Recognition of a helical surface on PTS lactose/cellobiose transporter subunit IIA by a nanobody

The nanobody covers a surface made of helices on the PTS lactose/cellobiose transporter subunit IIA, where nonpolar side chains lie among polar and charged ones. All structures and binding effects described here are computed, and none is an experimental finding.

Target sequence: MSFQIITEAGTAKSDAMEALYAAKDGNYDLAKEKMKSANETIGKASHAHFEVIQKEAQGEQLEFKVLFLHAEDQLLTTQTLILLVEELIAVHKKIDSK

Starting nanobody: EVQLQASGGGLVQAGGSLRLSCAASGRTEYIKLTAWFRQAPGKEREFVTAITWSGGPMSYTDSVKGRFTISRDNAKNTVYLEMNSLKPEDTAVYYCATSRFIRPRLMQRPDFYDYWGQGTQVTVSS

A model of the two together, with the target as the first chain:
Amino acid sequence: MSFQIITEAGTAKSDAMEALYAAKDGNYDLAKEKMKSANETIGKASHAHFEVIQKEAQGEQLEFKVLFLHAEDQLLTTQTLILLVEELIAVHKKIDSK
Amino acid sequence: EVQLQASGGGLVQAGGSLRLSCAASGRTEYIKLTAWFRQAPGKEREFVTAITWSGGPMSYTDSVKGRFTISRDNAKNTVYLEMNSLKPEDTAVYYCATSRFIRPRLMQRPDFYDYWGQGTQVTVSS
Repeated sequence: MSFQIITEAGTAKSDAMEALYAAKDGNYDLAKEKMKSANETIGKASHAHFEVIQKEAQGEQLEFKVLFLHAEDQLLTTQTLILLVEELIAVHKKIDSK
Repeated sequence: EVQLQASGGGLVQAGGSLRLSCAASGRTEYIKLTAWFRQAPGKEREFVTAITWSGGPMSYTDSVKGRFTISRDNAKNTVYLEMNSLKPEDTAVYYCATSRFIRPRLMQRPDFYDYWGQGTQVTVSS
């Protein structure tokens, strides 16, 4: 479960960066498509994260608590990246409209 | 910024059903997680359920499992709460709230949410 979260967060991060690069090239249709993919993938990671939390609440012990902490920090930092990319895309659109 | 409009409340007899709506407008790209909370008179706001904008329902509080269903219509930027088999203890003002983050550990906390709708009253008579 933790490896799934890390992998999905990494994929979402890559898609968000590709969206930003597309926006910098003026390709806002591609940017929108990549941001949609990033948001869908981070949603999957968040559901996987919740499943692990539920297992701990039921008394199950996780063998790799340090790895789960890393998965959680990747999940949160990727969501922050997505928000910043959304703002940067909006800035590029505003610049292009001038 | 995000504006939320909660609606669909009313008076219903025990065992009845209601569907609440939470319509969103403004910067809807900031909506990653939407939750319903409820507040009965003299009590603190209580988490009911949450849904991610892209991944589906996340959680239900135990007292509503099997009776309430959260869903969304992304084309309308609207989240729904289908409430079935209503009980007098479901009587409360229901609020929808959104966060720009999906944090399962924090989603039950009202102070995690960035934007709140006005409440809609649900009254279940015995």

Residues are numbered sequentially along each chain, without an antibody numbering scheme. At the start, the nanobody's CDR1 reaches target Asn39, Leu83, Glu86 and Glu87, and CDR2 follows the helix from Asn39 to Phe50. CDR3 extends from that helix to the target stretch between Glu72 and Leu83. Every mutation is in the nanobody, and each mutant is made from the running best and compared with it.

1. Gly56Met, in CDR2, is predicted to be strongly deleterious. The glycine backbone hydrogen-bonds to target His47, whereas the mutant has no reliably modelled pose. A long side chain may be hard to accommodate with the loop in this arrangement, and the starting design remains the running best.

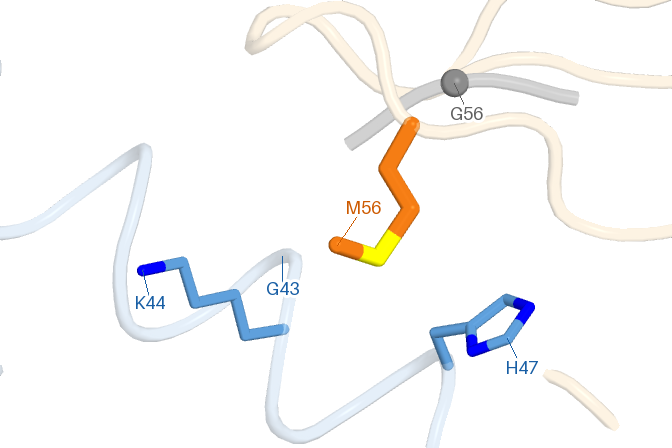
Gly56Met near target Gly43, Lys44 and His47, with the old side chain in gray, the new one in orange and target residues in blue. These views use one predicted model apiece and draw its polar contacts as dashes; the discussion ignores those that don't recur across predictions.

2. With Met58Gln, in CDR2, computed binding goes down sharply. Methionine lies against target Ser46, His47 and Phe50, and glutamine yields no dependable complex. In this setting, a polar amide may give up nonpolar contact without finding hydrogen-bond partners. The methionine stays.

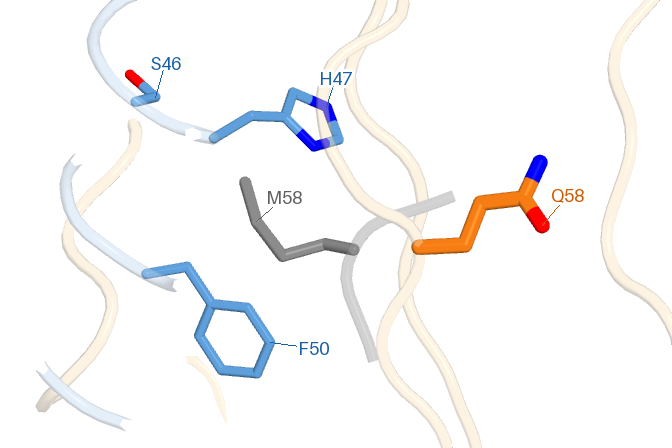
Met58Gln laid onto the earlier design's pose, with target Ser46, His47 and Phe50.

3. The CDR3 mutant Met107Tyr is predicted to bind far worse. Met107 rests on target Phe50, but the tyrosine version cannot be placed with confidence. A flexible thioether may fit against that ring better than a broad, rigid phenol, and it is retained.

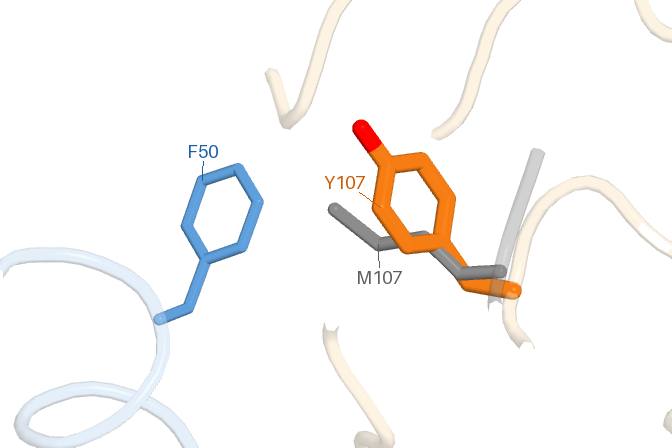
Met107Tyr beside target Phe50.

4. Predicted affinity falls steeply with Ile102Leu, in CDR3. Isoleucine touches target Ser46 and hydrogen-bonds to Gln79 through its backbone. Leucine only moves the side-chain branch point, yet the modelled pose becomes uncertain. The contacts do not explain so large an effect, and the mutation is set aside.

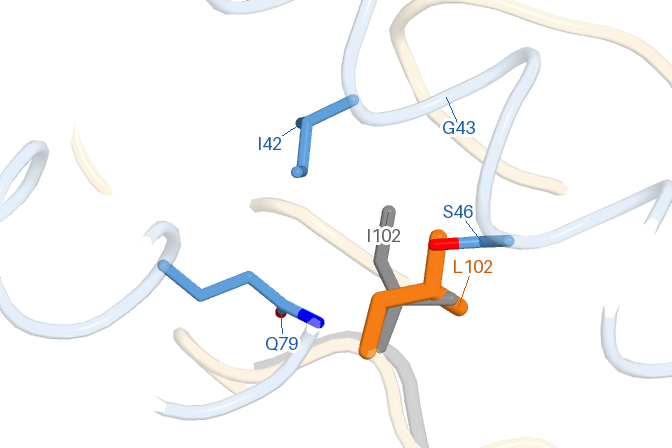
Ile102Leu laid onto the earlier design's pose, with target Ile42, Gly43, Ser46 and Gln79.

5. Pro57Ile and Ser59Asn in CDR2, with Phe101Val in CDR3, score far below the running best in predicted binding. Originally, Pro57 grazes target His47, Ser59 meets Phe50, and Phe101 covers Gln79, Thr80 and Leu83. Losing the aromatic surface or the proline's rigidity could matter, but no credible pose emerges and the effects cannot be separated. None is kept.

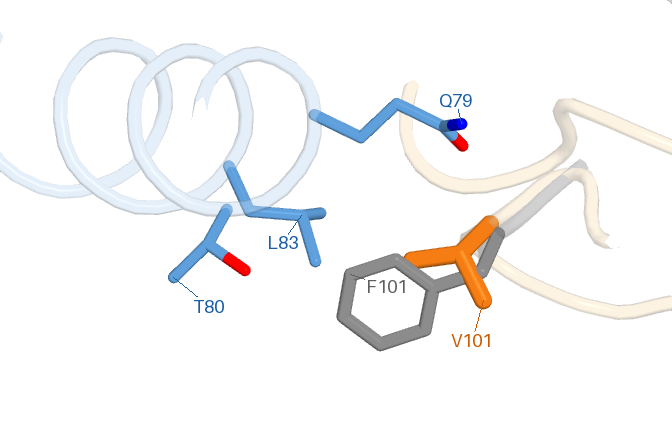
Phe101Val laid onto the earlier design's pose, with target Gln79, Thr80 and Leu83.

6. Arg103Tyr, in CDR3, makes computed binding go down greatly. The arginine lies along target Leu76, a contact suited to its hydrocarbon stem. Tyrosine gives no settled binding geometry, perhaps because a ring cannot follow the same path, so arginine stays.

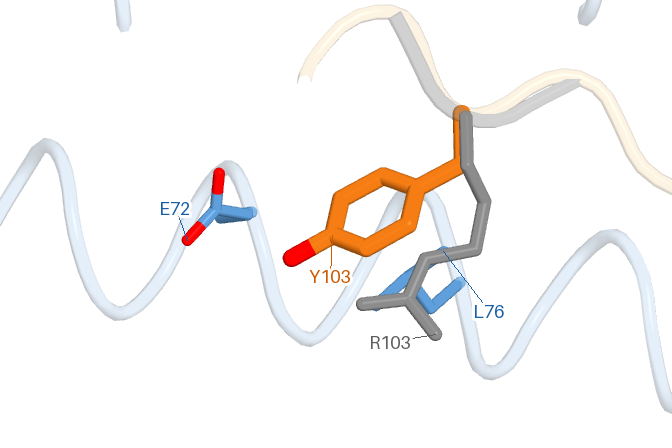
Arg103Tyr near target Glu72 and Leu76.

7. Tyr30Ile in CDR1, combined with Gly56Phe and Arg103Thr, is predicted to be highly deleterious. Tyr30 contacts target Leu83 and hydrogen-bonds to Glu87, a bond the isoleucine side chain cannot make. The mutant also alters the residues facing target His47 and Leu76, and its placement is unreliable. No single mutation can be blamed, and all are dropped.

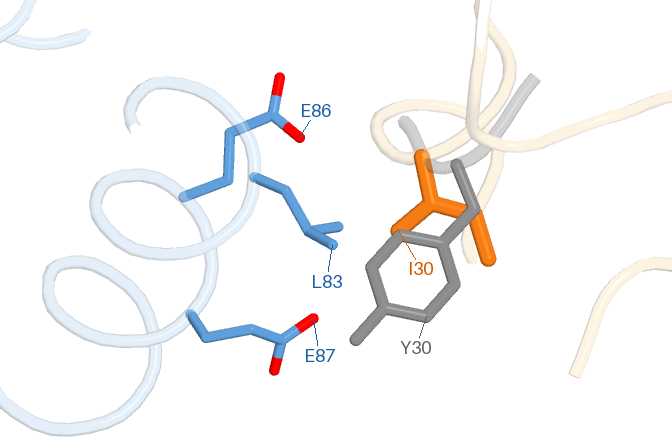
Tyr30Ile near target Leu83, Glu86 and Glu87.

8. Arg103Met is predicted to bind much worse. Methionine should suit target Leu76, which the arginine touches, yet no trustworthy pose results. With the tyrosine and threonine mutants, this suggests that arginine's charge or reach matters beyond that nonpolar contact. The running best is unchanged.

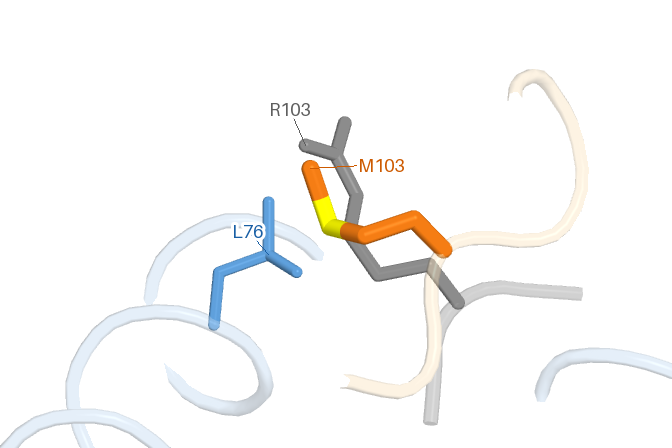
Arg103Met beside target Leu76.

9. With Arg105Lys, in CDR3, predicted affinity falls a long way. Arg105 leans on target Ile53 and forms a salt bridge with Glu72. Lysine preserves the charge but leaves the complex poorly defined, so the longer reach and flat guanidinium group of arginine may be needed. Arginine is retained.

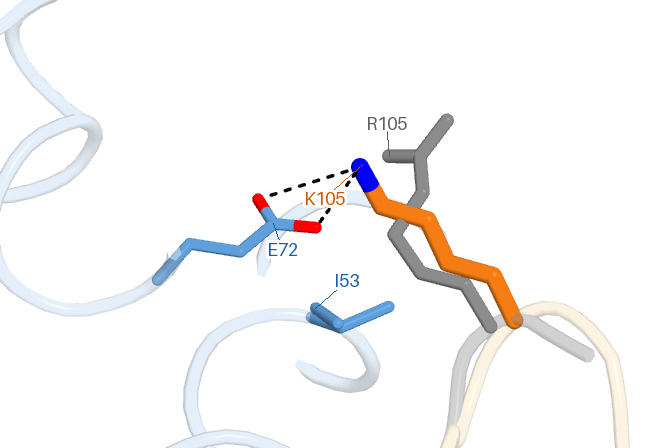
Arg105Lys near target Ile53 and Glu72.

10. The combination of Ser54Tyr and Gly55Glu in CDR2 with Ile102Gln scores well below the running best, a large predicted loss. Ser54 hydrogen-bonds to the backbone of target Asn39 and touches Glu40, while the backbones of Gly55 and Ile102 bond to target His47 and Gln79, respectively. The mutant has no convincing pose to show which change is responsible, and it is discarded.

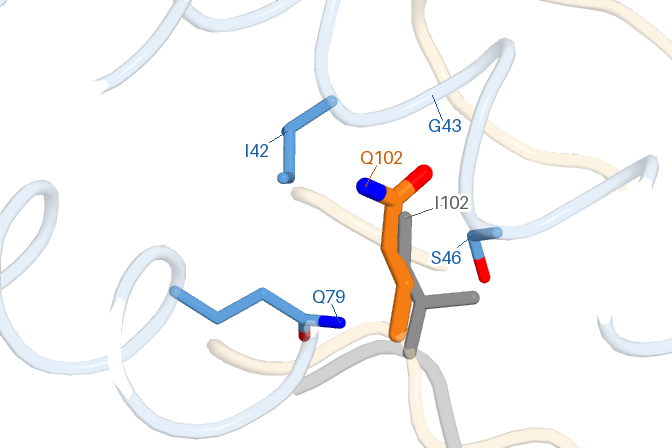
Ile102Gln near target Ile42, Gly43, Ser46 and Gln79.

11. With Ser54Tyr alone, computed binding goes up. Tyrosine exchanges the serine's hydrogen bond for packing against target Asn39, still touching Glu40, and nanobody Gly55 loses its bond to target His47. The ring's broader contact apparently outweighs these losses. The previous mutant's decline therefore probably involves its other mutations, alone or in combination. This design becomes the running best.

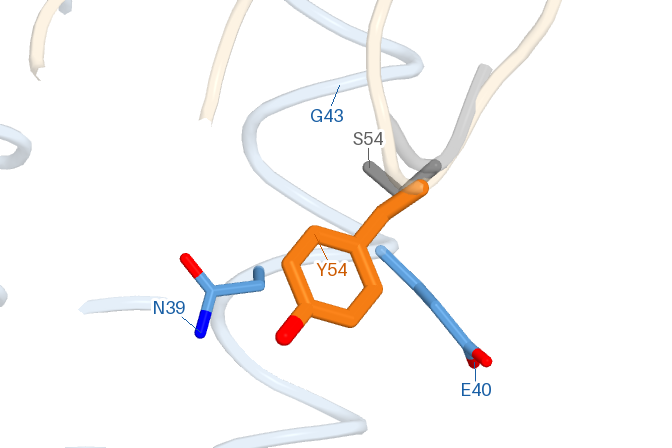
Ser54Tyr near target Asn39, Glu40 and Gly43.

12. Adding Met58Gln, Ile102Leu and Met107Tyr together is predicted to be severely deleterious. The original residues cover target Ser46, His47 and Phe50, and their replacements produce no dependable arrangement. Each was unfavorable alone, and neither combining them nor having nanobody Tyr54 present compensates. The Ser54Tyr design stands.

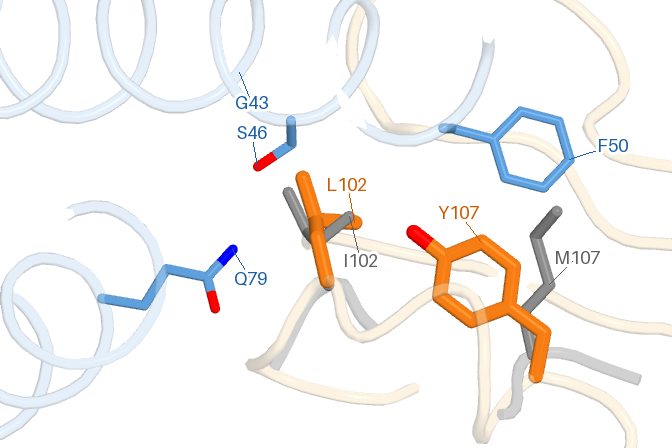
Ile102Leu and Met107Tyr near target Gly43, Ser46, Phe50 and Gln79.

13. Predicted affinity rises with Gly56Ile, Met58Gln and Ile102Leu together. The nanobody shifts its pose, and Ile56 trades glycine's bond to target His47 for packing against Glu40, Gly43 and Lys44. Gln58 leaves target Phe50 and hydrogen-bonds to Ser46 and the backbones of Gly43 and His47, while its own backbone also bonds to His47. Leu102 touches target Ile42 and Ser46.

Elsewhere, the nanobody's framework Phe47 meets target Phe50, its Tyr54 reaches target Lys36, and its Ser59 bonds to target Gln54. Nanobody Arg27 and Tyr30 lose their polar links to target Glu87, as does Thr52 to target His47. The shift may explain why Gln58 and Leu102, unfavorable earlier, now fit. Ile56 could enable it, since a target glycine leaves room for a compact branched side chain, but Gly56Ile is never tested alone. All three mutations enter the running best.

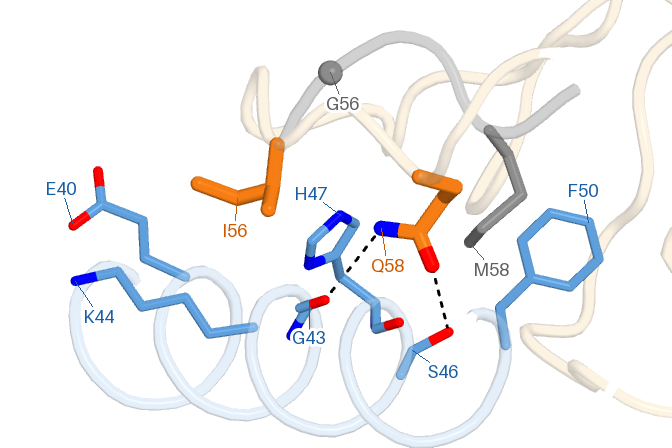
Met58Gln and Gly56Ile along target Glu40, Gly43, Lys44, Ser46, His47 and Phe50.

14. The CDR3 mutant carrying Phe101Val, Leu102Ser and Arg105Tyr is predicted to bind far worse. It shrinks the side chains touching target Leu83, Ile42 and Ser46 and removes the charge paired with Glu72. Any of these changes could account for the lack of a well-defined complex, and none is carried forward.

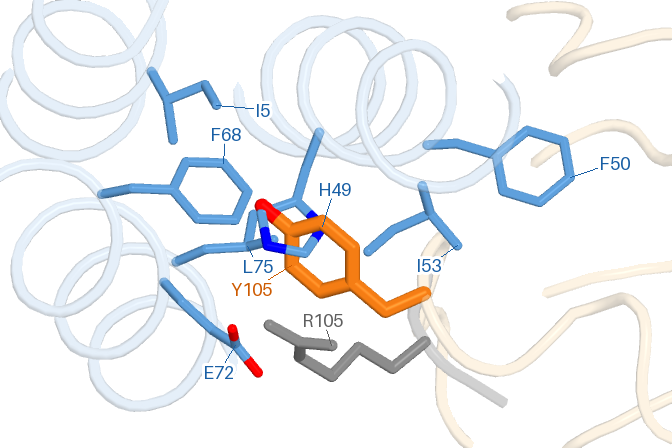
Arg105Tyr laid onto the earlier design's pose, with target residues including His49, Ile53, Phe68 and Glu72.

15. Computed binding goes down heavily with Tyr54Ile, Ile56Trp and Phe101Ile. Beforehand, Tyr54 lies against target Lys36 and Asn39, Ile56 sits over Gly43, and Phe101 touches Leu83. The new pose is uncertain. Tryptophan may crowd the helix, or the lost rings may cost contact, but the causes are not isolated. The running best stays.

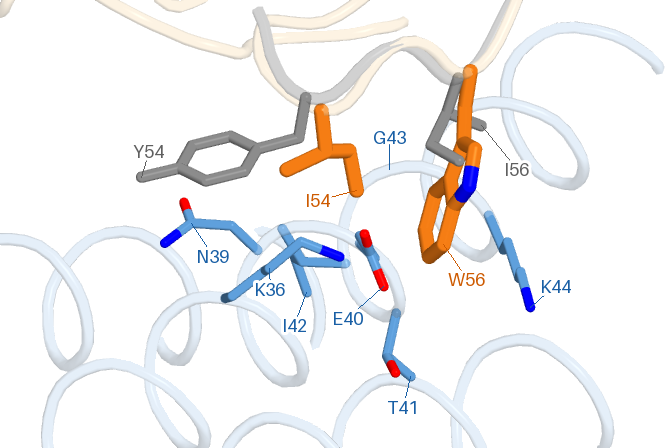
Ile56Trp and Tyr54Ile laid onto the earlier design's pose, with target residues including Lys36, Asn39, Glu40, Gly43 and Lys44.

16. Pro57Arg scores far below the running best in predicted affinity. Proline only brushes target His47, so direct contact hardly explains why the mutant cannot be placed reliably. Its ring may instead hold CDR2 in shape between Ile56 and Gln58. Proline is kept.

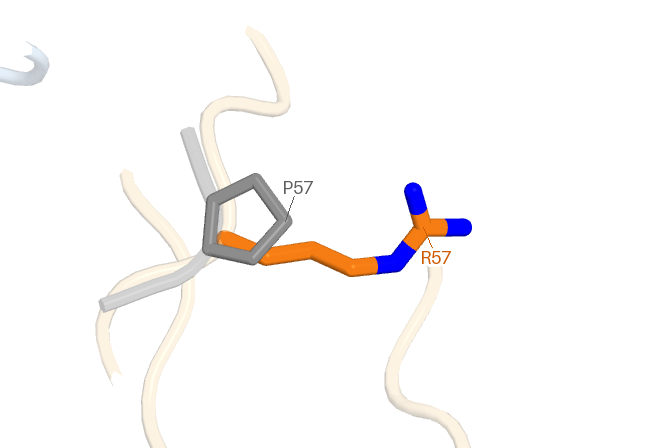
Pro57Arg, with no target residue close enough to be drawn.

17. Ser59Gly is predicted to be beneficial. Serine touches target Phe50 and hydrogen-bonds to Gln54, whereas glycine makes only glancing contact with His47 and Phe50. These contacts do not explain the gain, though extra room or backbone freedom may let neighboring residues settle. The mutant becomes the running best.

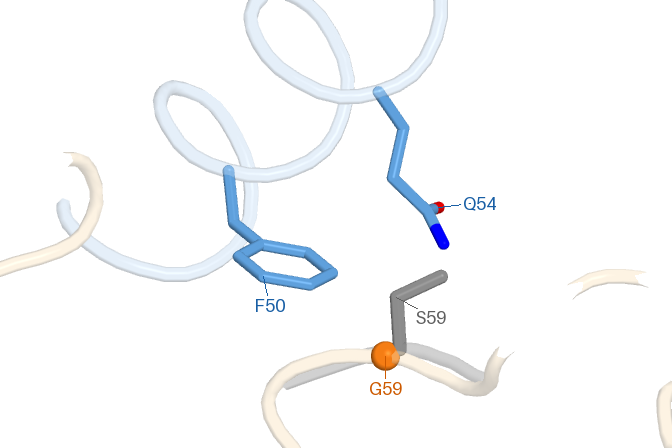
Ser59Gly near target Phe50 and Gln54.

18. With Arg105Ile, predicted affinity falls. Isoleucine keeps the contact with target Ile53 but loses the salt bridge to Glu72, and nanobody Lys32 loses its hydrogen bond to target Asn39. Together with the lysine and tyrosine mutants, this suggests that the site favors arginine's particular pairing of shape and charge. The mutation is not kept.

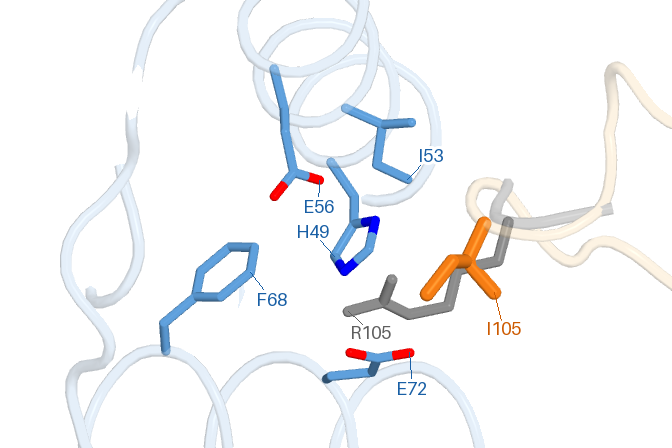
Arg105Ile near target His49, Ile53, Glu56, Phe68 and Glu72.

The best design overall is mutant 17, carrying Ser54Tyr, Gly56Ile, Met58Gln, Ser59Gly and Ile102Leu. It is predicted to bind far better than the starting nanobody, and its interface is modelled with confidence.

Final nanobody: EVQLQASGGGLVQAGGSLRLSCAASGRTEYIKLTAWFRQAPGKEREFVTAITWYGIPQGYTDSVKGRFTISRDNAKNTVYLEMNSLKPEDTAVYYCATSRFLRPRLMQRPDFYDYWGQGTQVTVSS

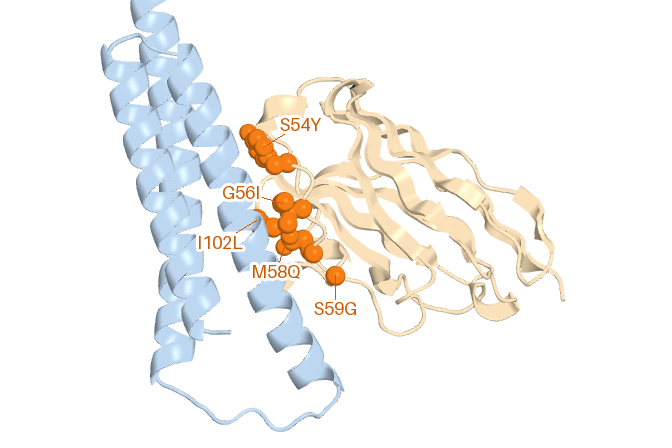
The final complex, with the target in pale blue, the nanobody in pale orange and side chains that differ from the start as orange spheres.

The predictions favor a binder that follows the target helix from Lys36 to His47 with an aromatic ring at position 54, a compact branched side chain at 56 and a hydrogen-bonding amide at 58. Ile56 and Gln58 are supported only as a set with Leu102, which touches target Ile42 and Ser46 and bonds through its backbone to Gln79. Proline at 57 and glycine at 59 are the preferred neighbors.

Target Phe50 is surrounded by binder Phe47, Pro104, Met107 and Gln108, while target Leu76 and Leu83 meet binder Arg103 and Phe101, respectively. Binder Arg105 pairs with target Glu72, and binder Lys32 with target Glu86 and Asn39. The binder framework adds hydrogen bonds from the Tyr60 backbone to target Gln54 and from Asp62 to target Gln58.

The predictions disfavor replacing binder Arg103, Arg105 or Pro57, putting tyrosine at 107, or introducing Gln58 or Leu102 alone into the starting design. Mutants with methionine or an aromatic residue at 56, or a smaller side chain at 101, also fare poorly, although most carry other changes. On this surface, the computed value of a side chain appears to depend on its neighbors and on the pose they adopt together.